Refining a nanobody against an anti-sigma factor antagonist

The target is an anti-sigma factor antagonist from Ignavibacteriota: MNFETKHLDDFTIFQLKEKKLDANISGLVKAEVTLLVKGEGDTNLIIDLNDVEACDSSGLSALLVANRLINAVGGKLAIITSSEKILSLIRITQLHRVLFICADVDAAIKEFNNP

The starting binder is a nanobody, numbered sequentially along its chain: EVQLVESGGGLVQPGGSLTLSCAASGFTFSIILMAWYRQAPGKKRELVAGILGDGDTYYMDSVKGRFTISRDNAKNSVYLQMNSLRAEDTAVYYCATVFYRGDNVEEVWGQGTLVTVSS

Modelled complex:
Amino acid sequence: MNFETKHLDDFTIFQLKEKKLDANISGLVKAEVTLLVKGEGDTNLIIDLNDVEACDSSGLSALLVANRLINAVGGKLAIITSSEKILSLIRITQLHRVLFICADVDAAIKEFNNP
Amino acid sequence: EVQLVESGGGLVQPGGSLTLSCAASGFTFSIILMAWYRQAPGKKRELVAGILGDGDTYYMDSVKGRFTISRDNAKNSVYLQMNSLRAEDTAVYYCATVFYRGDNVEEVWGQGTLVTVSS
Repeated sequence: MNFETKHLDDFTIFQLKEKKLDANISGLVKAEVTLLVKGEGDTNLIIDLNDVEACDSSGLSALLVANRLINAVGGKLAIITSSEKILSLIRITQLHRVLFICADVDAAIKEFNNP
Repeated sequence: EVQLVESGGGLVQPGGSLTLSCAASGFTFSIILMAWYRQAPGKKRELVAGILGDGDTYYMDSVKGRFTISRDNAKNSVYLQMNSLRAEDTAVYYCATVFYRGDNVEEVWGQGTLVTVSS
């Protein structure tokens, strides 16, 4: 699984460098988020999906698990994507009511600072 | 052709319980999720709870701890167990499924079942 992690002052960016977030990698994504949550003093996380073109039910599960793990430690999860396929899926399912979806890091930081 | 039929709605007192059922038929493709939505009079249809193809579940905060979604794959059915019902839970409840048809994401809705929570 290709990914990069950037640790910043108040948050961490996990950038997934795969074309699909699906059953082939969803377990690895869950594992990496778990390690980040346990190893970080900072509890806010960005999952950057800008390289990701498509997401299936297993991929959505990985995002929901990540959200639960971050919320359990008092943090917030932000998901960055510009993929029309992923945005359409989120809109149809109304998962934007459960997950915070945004266009860029500045929008994510604004959400992290929102009480 | 996918079809969804909800049942189990009715009149119940505050604090009561109901189980909604959603029977699905005509599946020929990969399911992303099945979910329950509700629409109160004069309000937009809102997400209540969902279950993903792998069995993972999610809930809106307003129902978390009171409602439980479950699935029986042998019966192609999804259930919503509603406990500790409140007046604000009064709505028409809709079952929906979201799935891929080729590269496109599609959705199918049931006709709805009415839940009334009143003294």

Every structure and binding effect described here is predicted by computation rather than measured.

The first step makes two swaps in the binder's CDR2 loop, Asp54Glu and Asp56Tyr. For this pair, predicted binding to the target is lower. Glu54 keeps the hydrogen bond to target Ser61. Tyr56 lies against target Ser61, Leu64, Val65 and Arg68, but trades aspartate's hydrogen bond to Ser61 and salt bridge with Arg68 for a hydrogen bond to Arg68. Binder Leu47 also loses target Gln94. The added packing may not repay these losses, and the starting design remains the running best.

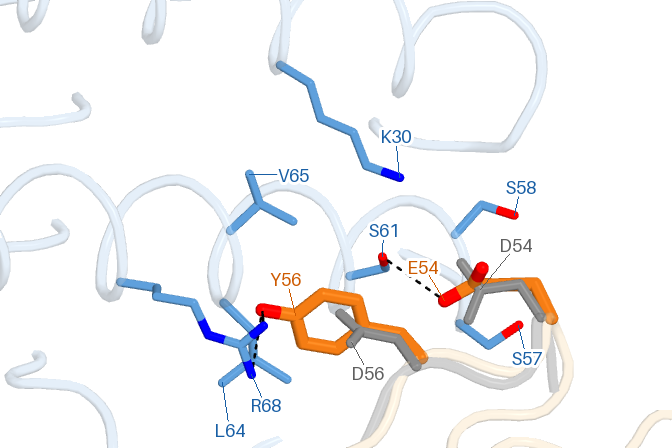
Asp54Glu and Asp56Tyr near target Ser61, Leu64, Val65 and Arg68, with old side chains in gray, new ones in orange and target residues in blue. Each close-up shows one of several predicted models, with close polar atoms joined by dashes; the description keeps to bonds found in a majority of the models.

The second step, Ile32Val in CDR1, is modelled as a strongly affinity-reducing change. Isoleucine rests against target Ser57 and Leu89, whereas valine, one carbon shorter, only grazes Ser57. Binder contacts with target Leu60, Ile92 and Thr93 are lost as well, which suggests that isoleucine's reach helps seat the wider interface.

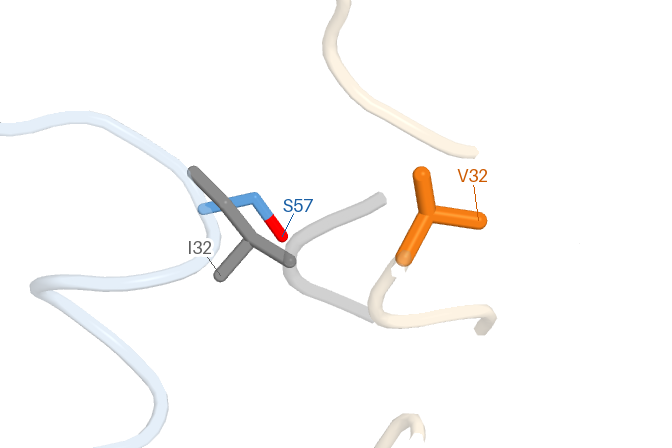
Ile32Val beside target Ser57, with the old binder laid onto the new pose.

The third step is Leu33Arg, which the model suggests leaves affinity far lower than before. Leu33, also in CDR1, touches target Thr93. With arginine, the binder adopts a different pose, in which the new side chain pairs with target Asp10 and lies against Phe11 and Ile109. A long, charged residue probably fits poorly at the original site.

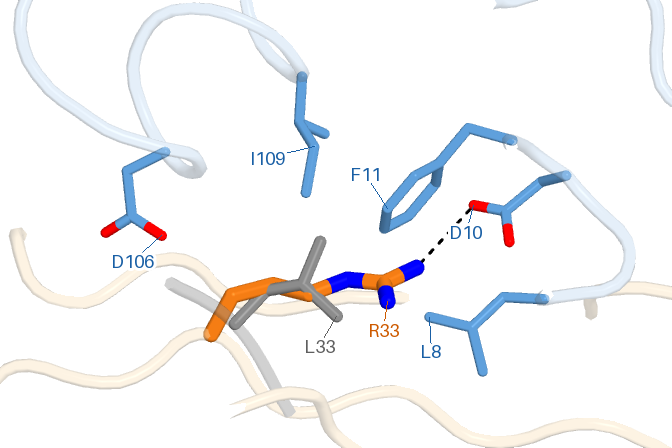
Leu33Arg near target Asp10, Phe11 and Ile109, with the old binder laid onto the new pose.

The fourth step combines Leu33Val with Tyr58Leu. Should both be adopted, the target is expected to be held much more weakly. In the running best, Leu33 meets target Thr93, and Tyr58 in CDR2 covers target Leu64 and Leu95. Smaller side chains might leave gaps there, but the variant has no reliable pose from which to judge either swap.

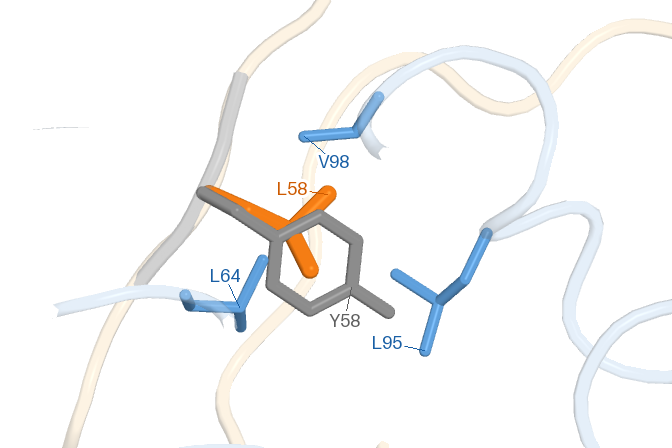
Tyr58Leu near target Leu64, Leu95 and Val98, with the variant laid onto the earlier pose.

The fifth step pairs Leu33Arg with Gly53Ser, and the bottom line is far poorer predicted binding. Before the swaps, Gly53 in CDR2 only brushes target Ser57; afterwards, the binder cannot be placed with confidence. Since Leu33Arg causes a large drop alone, this result says little about serine.

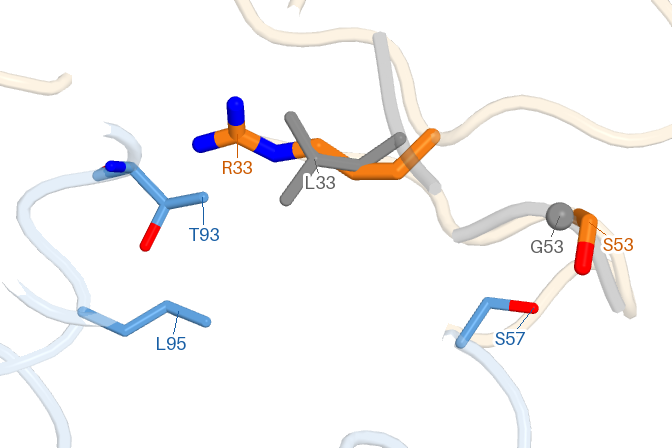
Leu33Arg and Gly53Ser near target Ser57, Thr93 and Leu95, with the variant laid onto the earlier pose.

For Leu33Ile, the sixth step, predicted binding is lower. Both isomers touch target Thr93, so the contacts do not explain the difference. Isoleucine branches closer to the backbone, and that shape may suit the position less well.

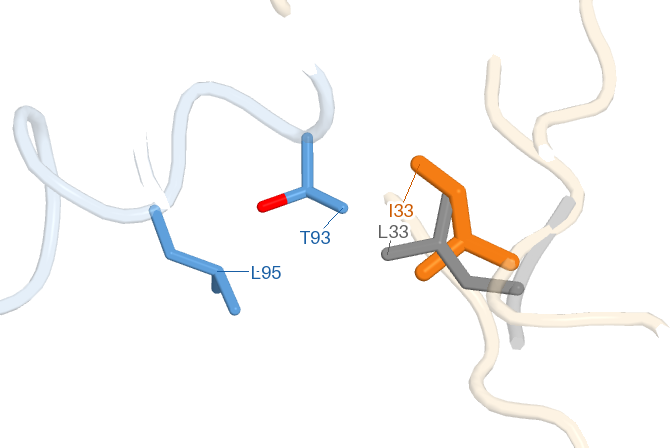
Leu33Ile beside target Thr93 and Leu95.

In the seventh step, the CDR2 swap Leu52Met is computed to be a sharply affinity-reducing change. Leucine nestles against Leu60, Ser61 and Leu64 on a target helix. Methionine keeps both leucine contacts but meets Ser57 instead of Ser61, and binder Asp56 loses its hydrogen bond to Ser61. A compact, branched side chain seems to fit this surface better than a flexible one.

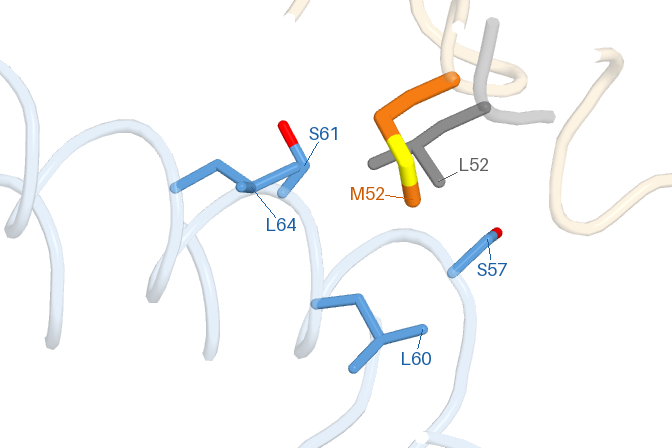
Leu52Met among target Ser57, Leu60, Ser61 and Leu64.

The eighth step makes Val98Leu and Tyr100Asp in CDR3. The model suggests that they leave affinity far lower than before. Binder Val98 had touched target Ile92 and Thr93, while Tyr100 had hydrogen-bonded to the backbone of target Cys55. No dependable pose emerges, so crowding by leucine and loss of tyrosine's reach remain only possible causes.

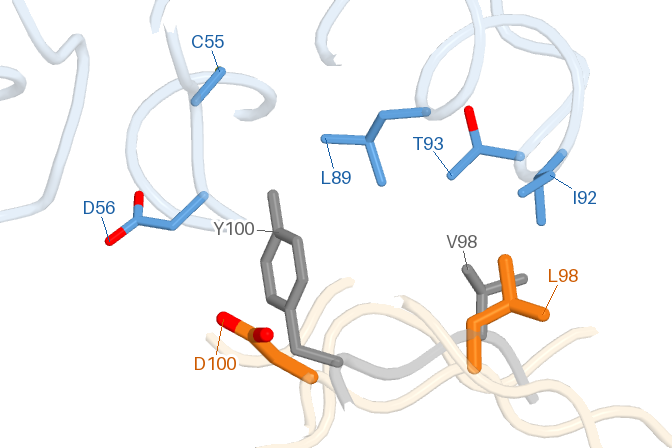
Val98Leu and Tyr100Asp with target Cys55, Asp56, Leu89, Ile92 and Thr93.

The ninth step is Glu107Gln in CDR3. Should it be adopted, the target is predicted to be held more tightly. Both side chains lie against target Ile92, so no new contact accounts for the gain. Glutamine is similar in size but uncharged, which plausibly makes it easier to place against a hydrophobic residue. This variant replaces the starting design as the running best.

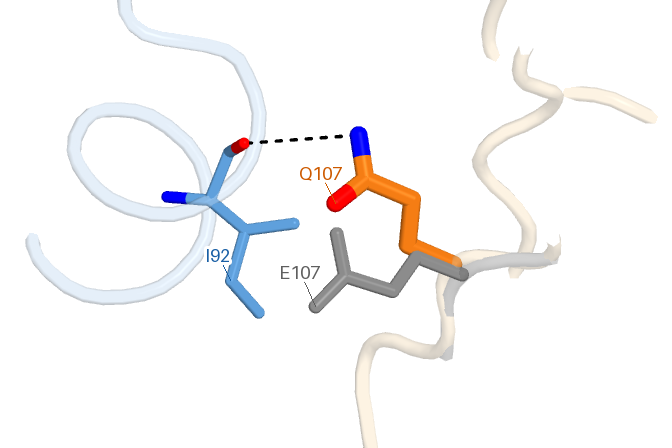
Glu107Gln beside target Ile92.

The tenth step adds Leu33His and Asp56Lys, and the bottom line is much poorer modelled binding. His33 still touches target Thr93. Lys56 reaches target Leu64 but gives up the hydrogen bond to Ser61, and it sets a positive charge near target Arg68 where a salt bridge had been. Binder Tyr37 also loses its hold on Thr93, although Tyr58 gains a hydrogen bond there. Repulsion is a likely contributor, but the two swaps cannot be separated.

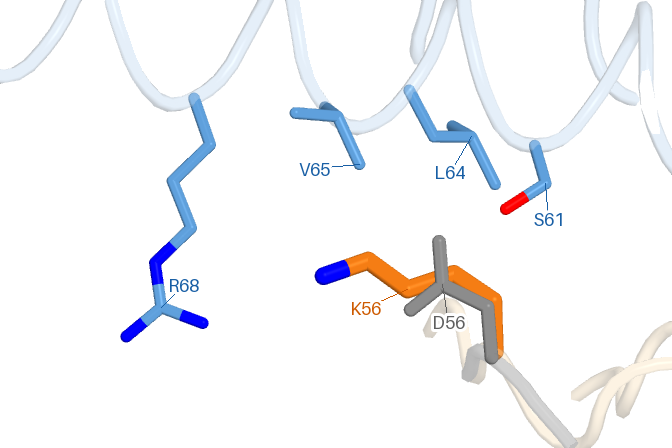
Asp56Lys near target Ser61, Leu64, Val65 and Arg68.

For Gly53Ser with Tyr58Phe, the eleventh step, predicted binding is higher. In the running best, the Gly53 backbone now hydrogen-bonds to target Ser57; serine keeps that bond and adds one through its hydroxyl. Phe58 sheds tyrosine's hydroxyl while keeping a ring against target Leu64 and Leu95, which should suit those nonpolar partners. Either swap could supply the gain, and both are carried forward.

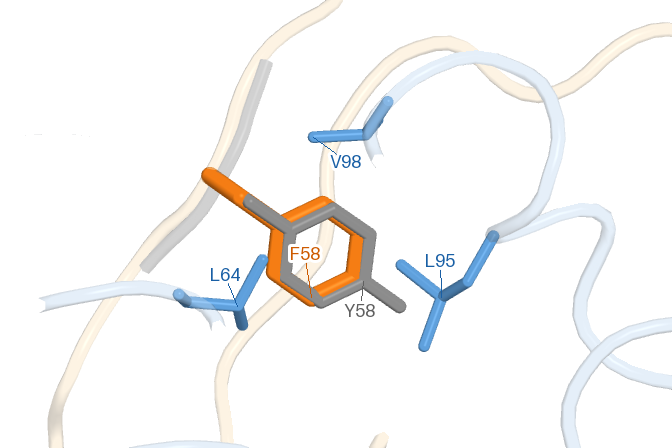
Tyr58Phe near target Leu64, Leu95 and Val98.

The twelfth step, Val105Ile with Gln107Trp, is predicted to be a strongly affinity-reducing change. Binder residue 105 keeps target Leu89 but loses Ile92. Trp107 spreads across target Ile92 and Thr93, while binder Val98 loses Thr93. Enlarging both side chains may crowd CDR3 against this helix, and neither swap is kept.

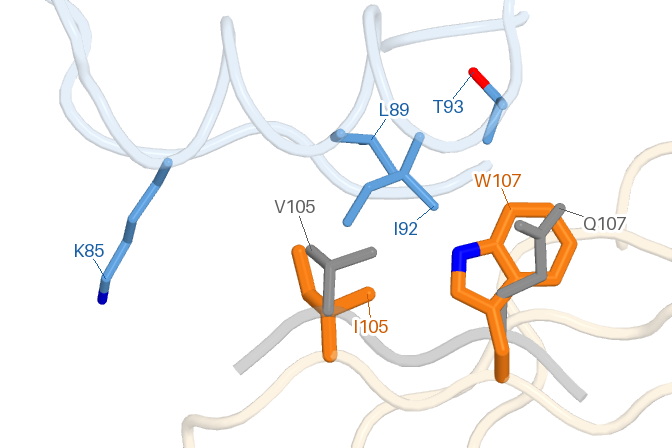
Val105Ile and Gln107Trp near target Lys85, Leu89, Ile92 and Thr93.

In the thirteenth step, the model suggests that Ile32Asn and Asp56Ser leave affinity much lower than before. Ile32 by now makes a backbone hydrogen bond to target Ser57, besides touching Ser57 and Leu89, but asparagine only skims Ser57. Ser56 preserves the hydrogen bond to target Ser61 yet cannot form the salt bridge with Arg68. Both the lost packing and the lost charge may matter.

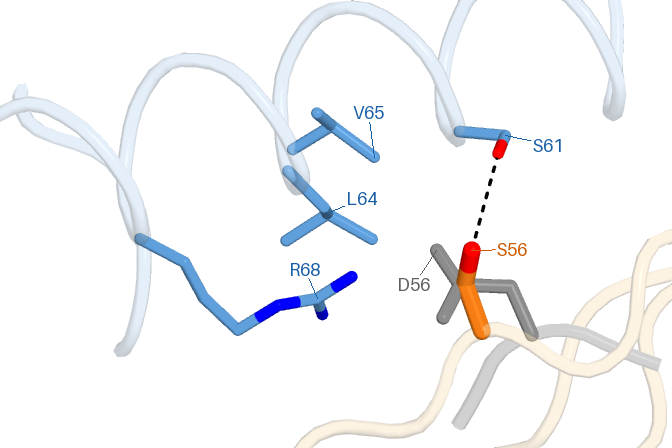
Asp56Ser near target Ser61, Leu64, Val65 and Arg68.

The fourteenth step is Ile32Asp alone. Should it be adopted, the target is expected to be held far more weakly. Aspartate scarcely reaches target Ser57 and loses Leu89. Binder Leu33 and Leu52 part from target Thr93 and Leu60, respectively, and Ser53 loses its backbone hydrogen bond. Like valine and asparagine, aspartate appears to lack the nonpolar reach this position needs.

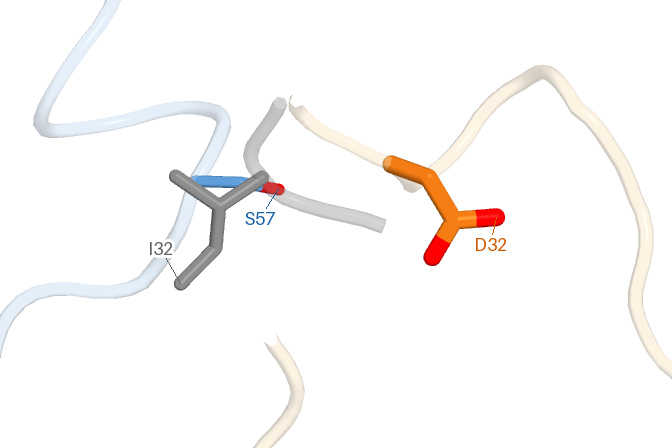
Ile32Asp beside target Ser57, with the old binder laid onto the new pose.

The fifteenth step combines Leu52Ser and Val98His, and the bottom line is far poorer computed binding. Ser52 touches target Ser61 but no longer covers Leu60 or Leu64. His98 keeps target Thr93 and gains Leu89, which binder Ile32 loses. Uncovering the hydrophobic patch plausibly outweighs a new hydrogen bond from binder Gln107 to the backbone of target Ile92, though histidine may carry its own cost.

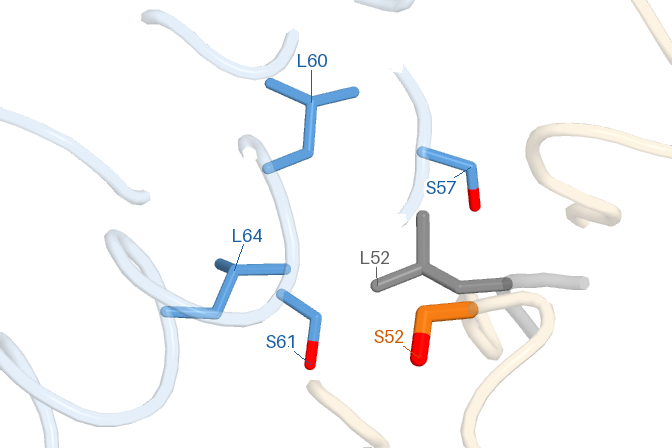
Leu52Ser among target Ser57, Leu60, Ser61 and Leu64.

For Thr57Met with Gln107Ile, the sixteenth step, predicted binding is higher. Binder residue 57 hydrogen-bonds to target Arg68 through its backbone, and methionine preserves that bond. Ile107 gives target Ile92 a fully nonpolar partner, a plausible benefit that this pairing does not isolate. Elsewhere, binder Leu52 gains target Ser57 and Val105 gains target Ser88, while Leu33 loses target Thr93 and binder Asp56 loses its bond to target Ser61. Both swaps enter the running best.

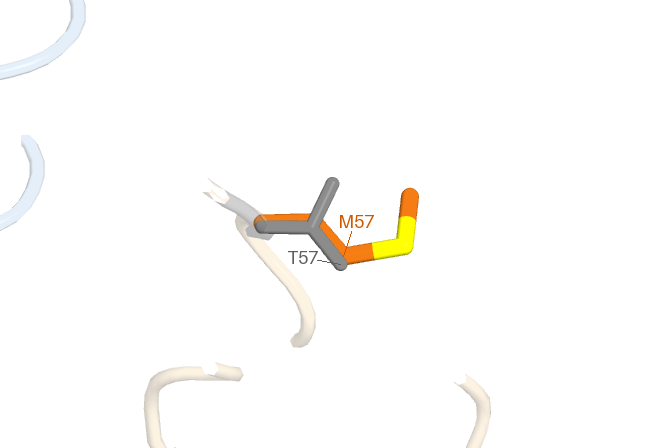
Thr57Met, with no target residue close enough to be drawn.

The seventeenth step, Ser53Thr, is modelled as a roughly affinity-neutral change. Threonine makes the same backbone and side-chain hydrogen bonds to target Ser57, and its extra methyl group appears to add little. The running best keeps serine.

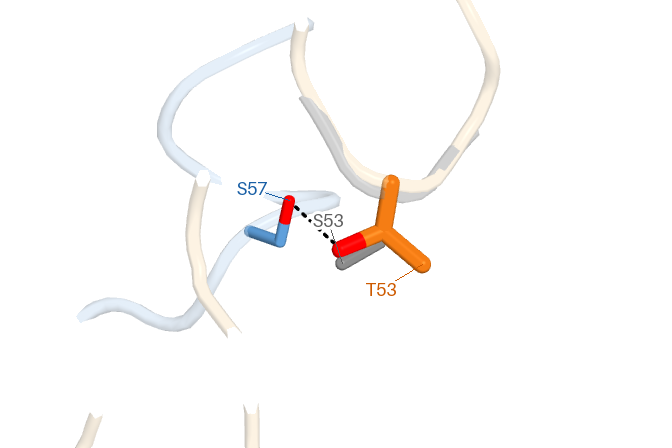
Ser53Thr beside target Ser57.

In the eighteenth step, the model suggests that Ile107Leu leaves affinity about where it was. Either isomer rests on target Ile92, so the exact branching seems unimportant here. Isoleucine stays.

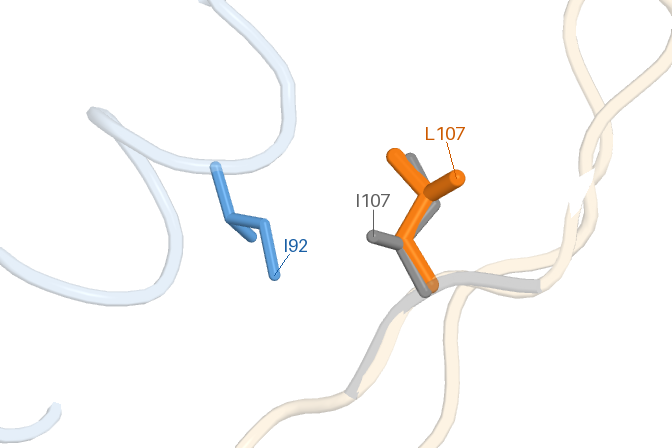
Ile107Leu beside target Ile92.

The best design overall comes from the sixteenth step and differs from the start by Gly53Ser, Thr57Met, Tyr58Phe and Glu107Ile. Its interface is modelled with confidence, and its predicted binding is far better than that of the starting design.

Its sequence is: EVQLVESGGGLVQPGGSLTLSCAASGFTFSIILMAWYRQAPGKKRELVAGILSDGDMFYMDSVKGRFTISRDNAKNSVYLQMNSLRAEDTAVYYCATVFYRGDNVEIVWGQGTLVTVSS

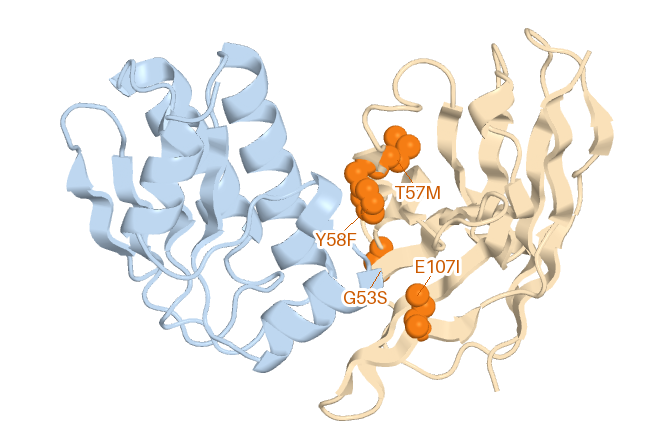
The final complex, with the target in pale blue, the binder in pale orange and side chains that differ from the start as orange spheres.

Against this target, the predictions favor closely fitted nonpolar side chains on two helical patches. Binder Leu52 covers target Leu60 and Leu64, and Phe58 spans target Leu64 and Leu95. Binder Ile32, Val98, Val105 and Ile107 share the surface formed by target Leu89, Ile92 and Thr93. Position 107 does well with isoleucine or leucine, whereas even conservative swaps at Ile32, Leu33 and Leu52 lower predicted affinity. Leu33 is thus favored although its Thr93 contact is absent from the final model.

Around these patches, the predictions favor matched polar partners. These are serine or threonine at binder position 53 for target Ser57, Asp54 for target Lys30 and Ser61, and binder Asp56 for target Arg68, though neither aspartate is ever swapped alone. The final model also has binder Tyr37 and Leu47 holding target Thr93 and Gln94, Tyr100 bonded to the backbone of target Cys55, and Asp103 paired with target Lys85. The predictions argue against shorter or polar residues at binder positions 32 and 52 and against arginine at 33. Less directly, they also discourage a positive charge facing target Arg68 and added bulk at binder positions 105 and 107 together.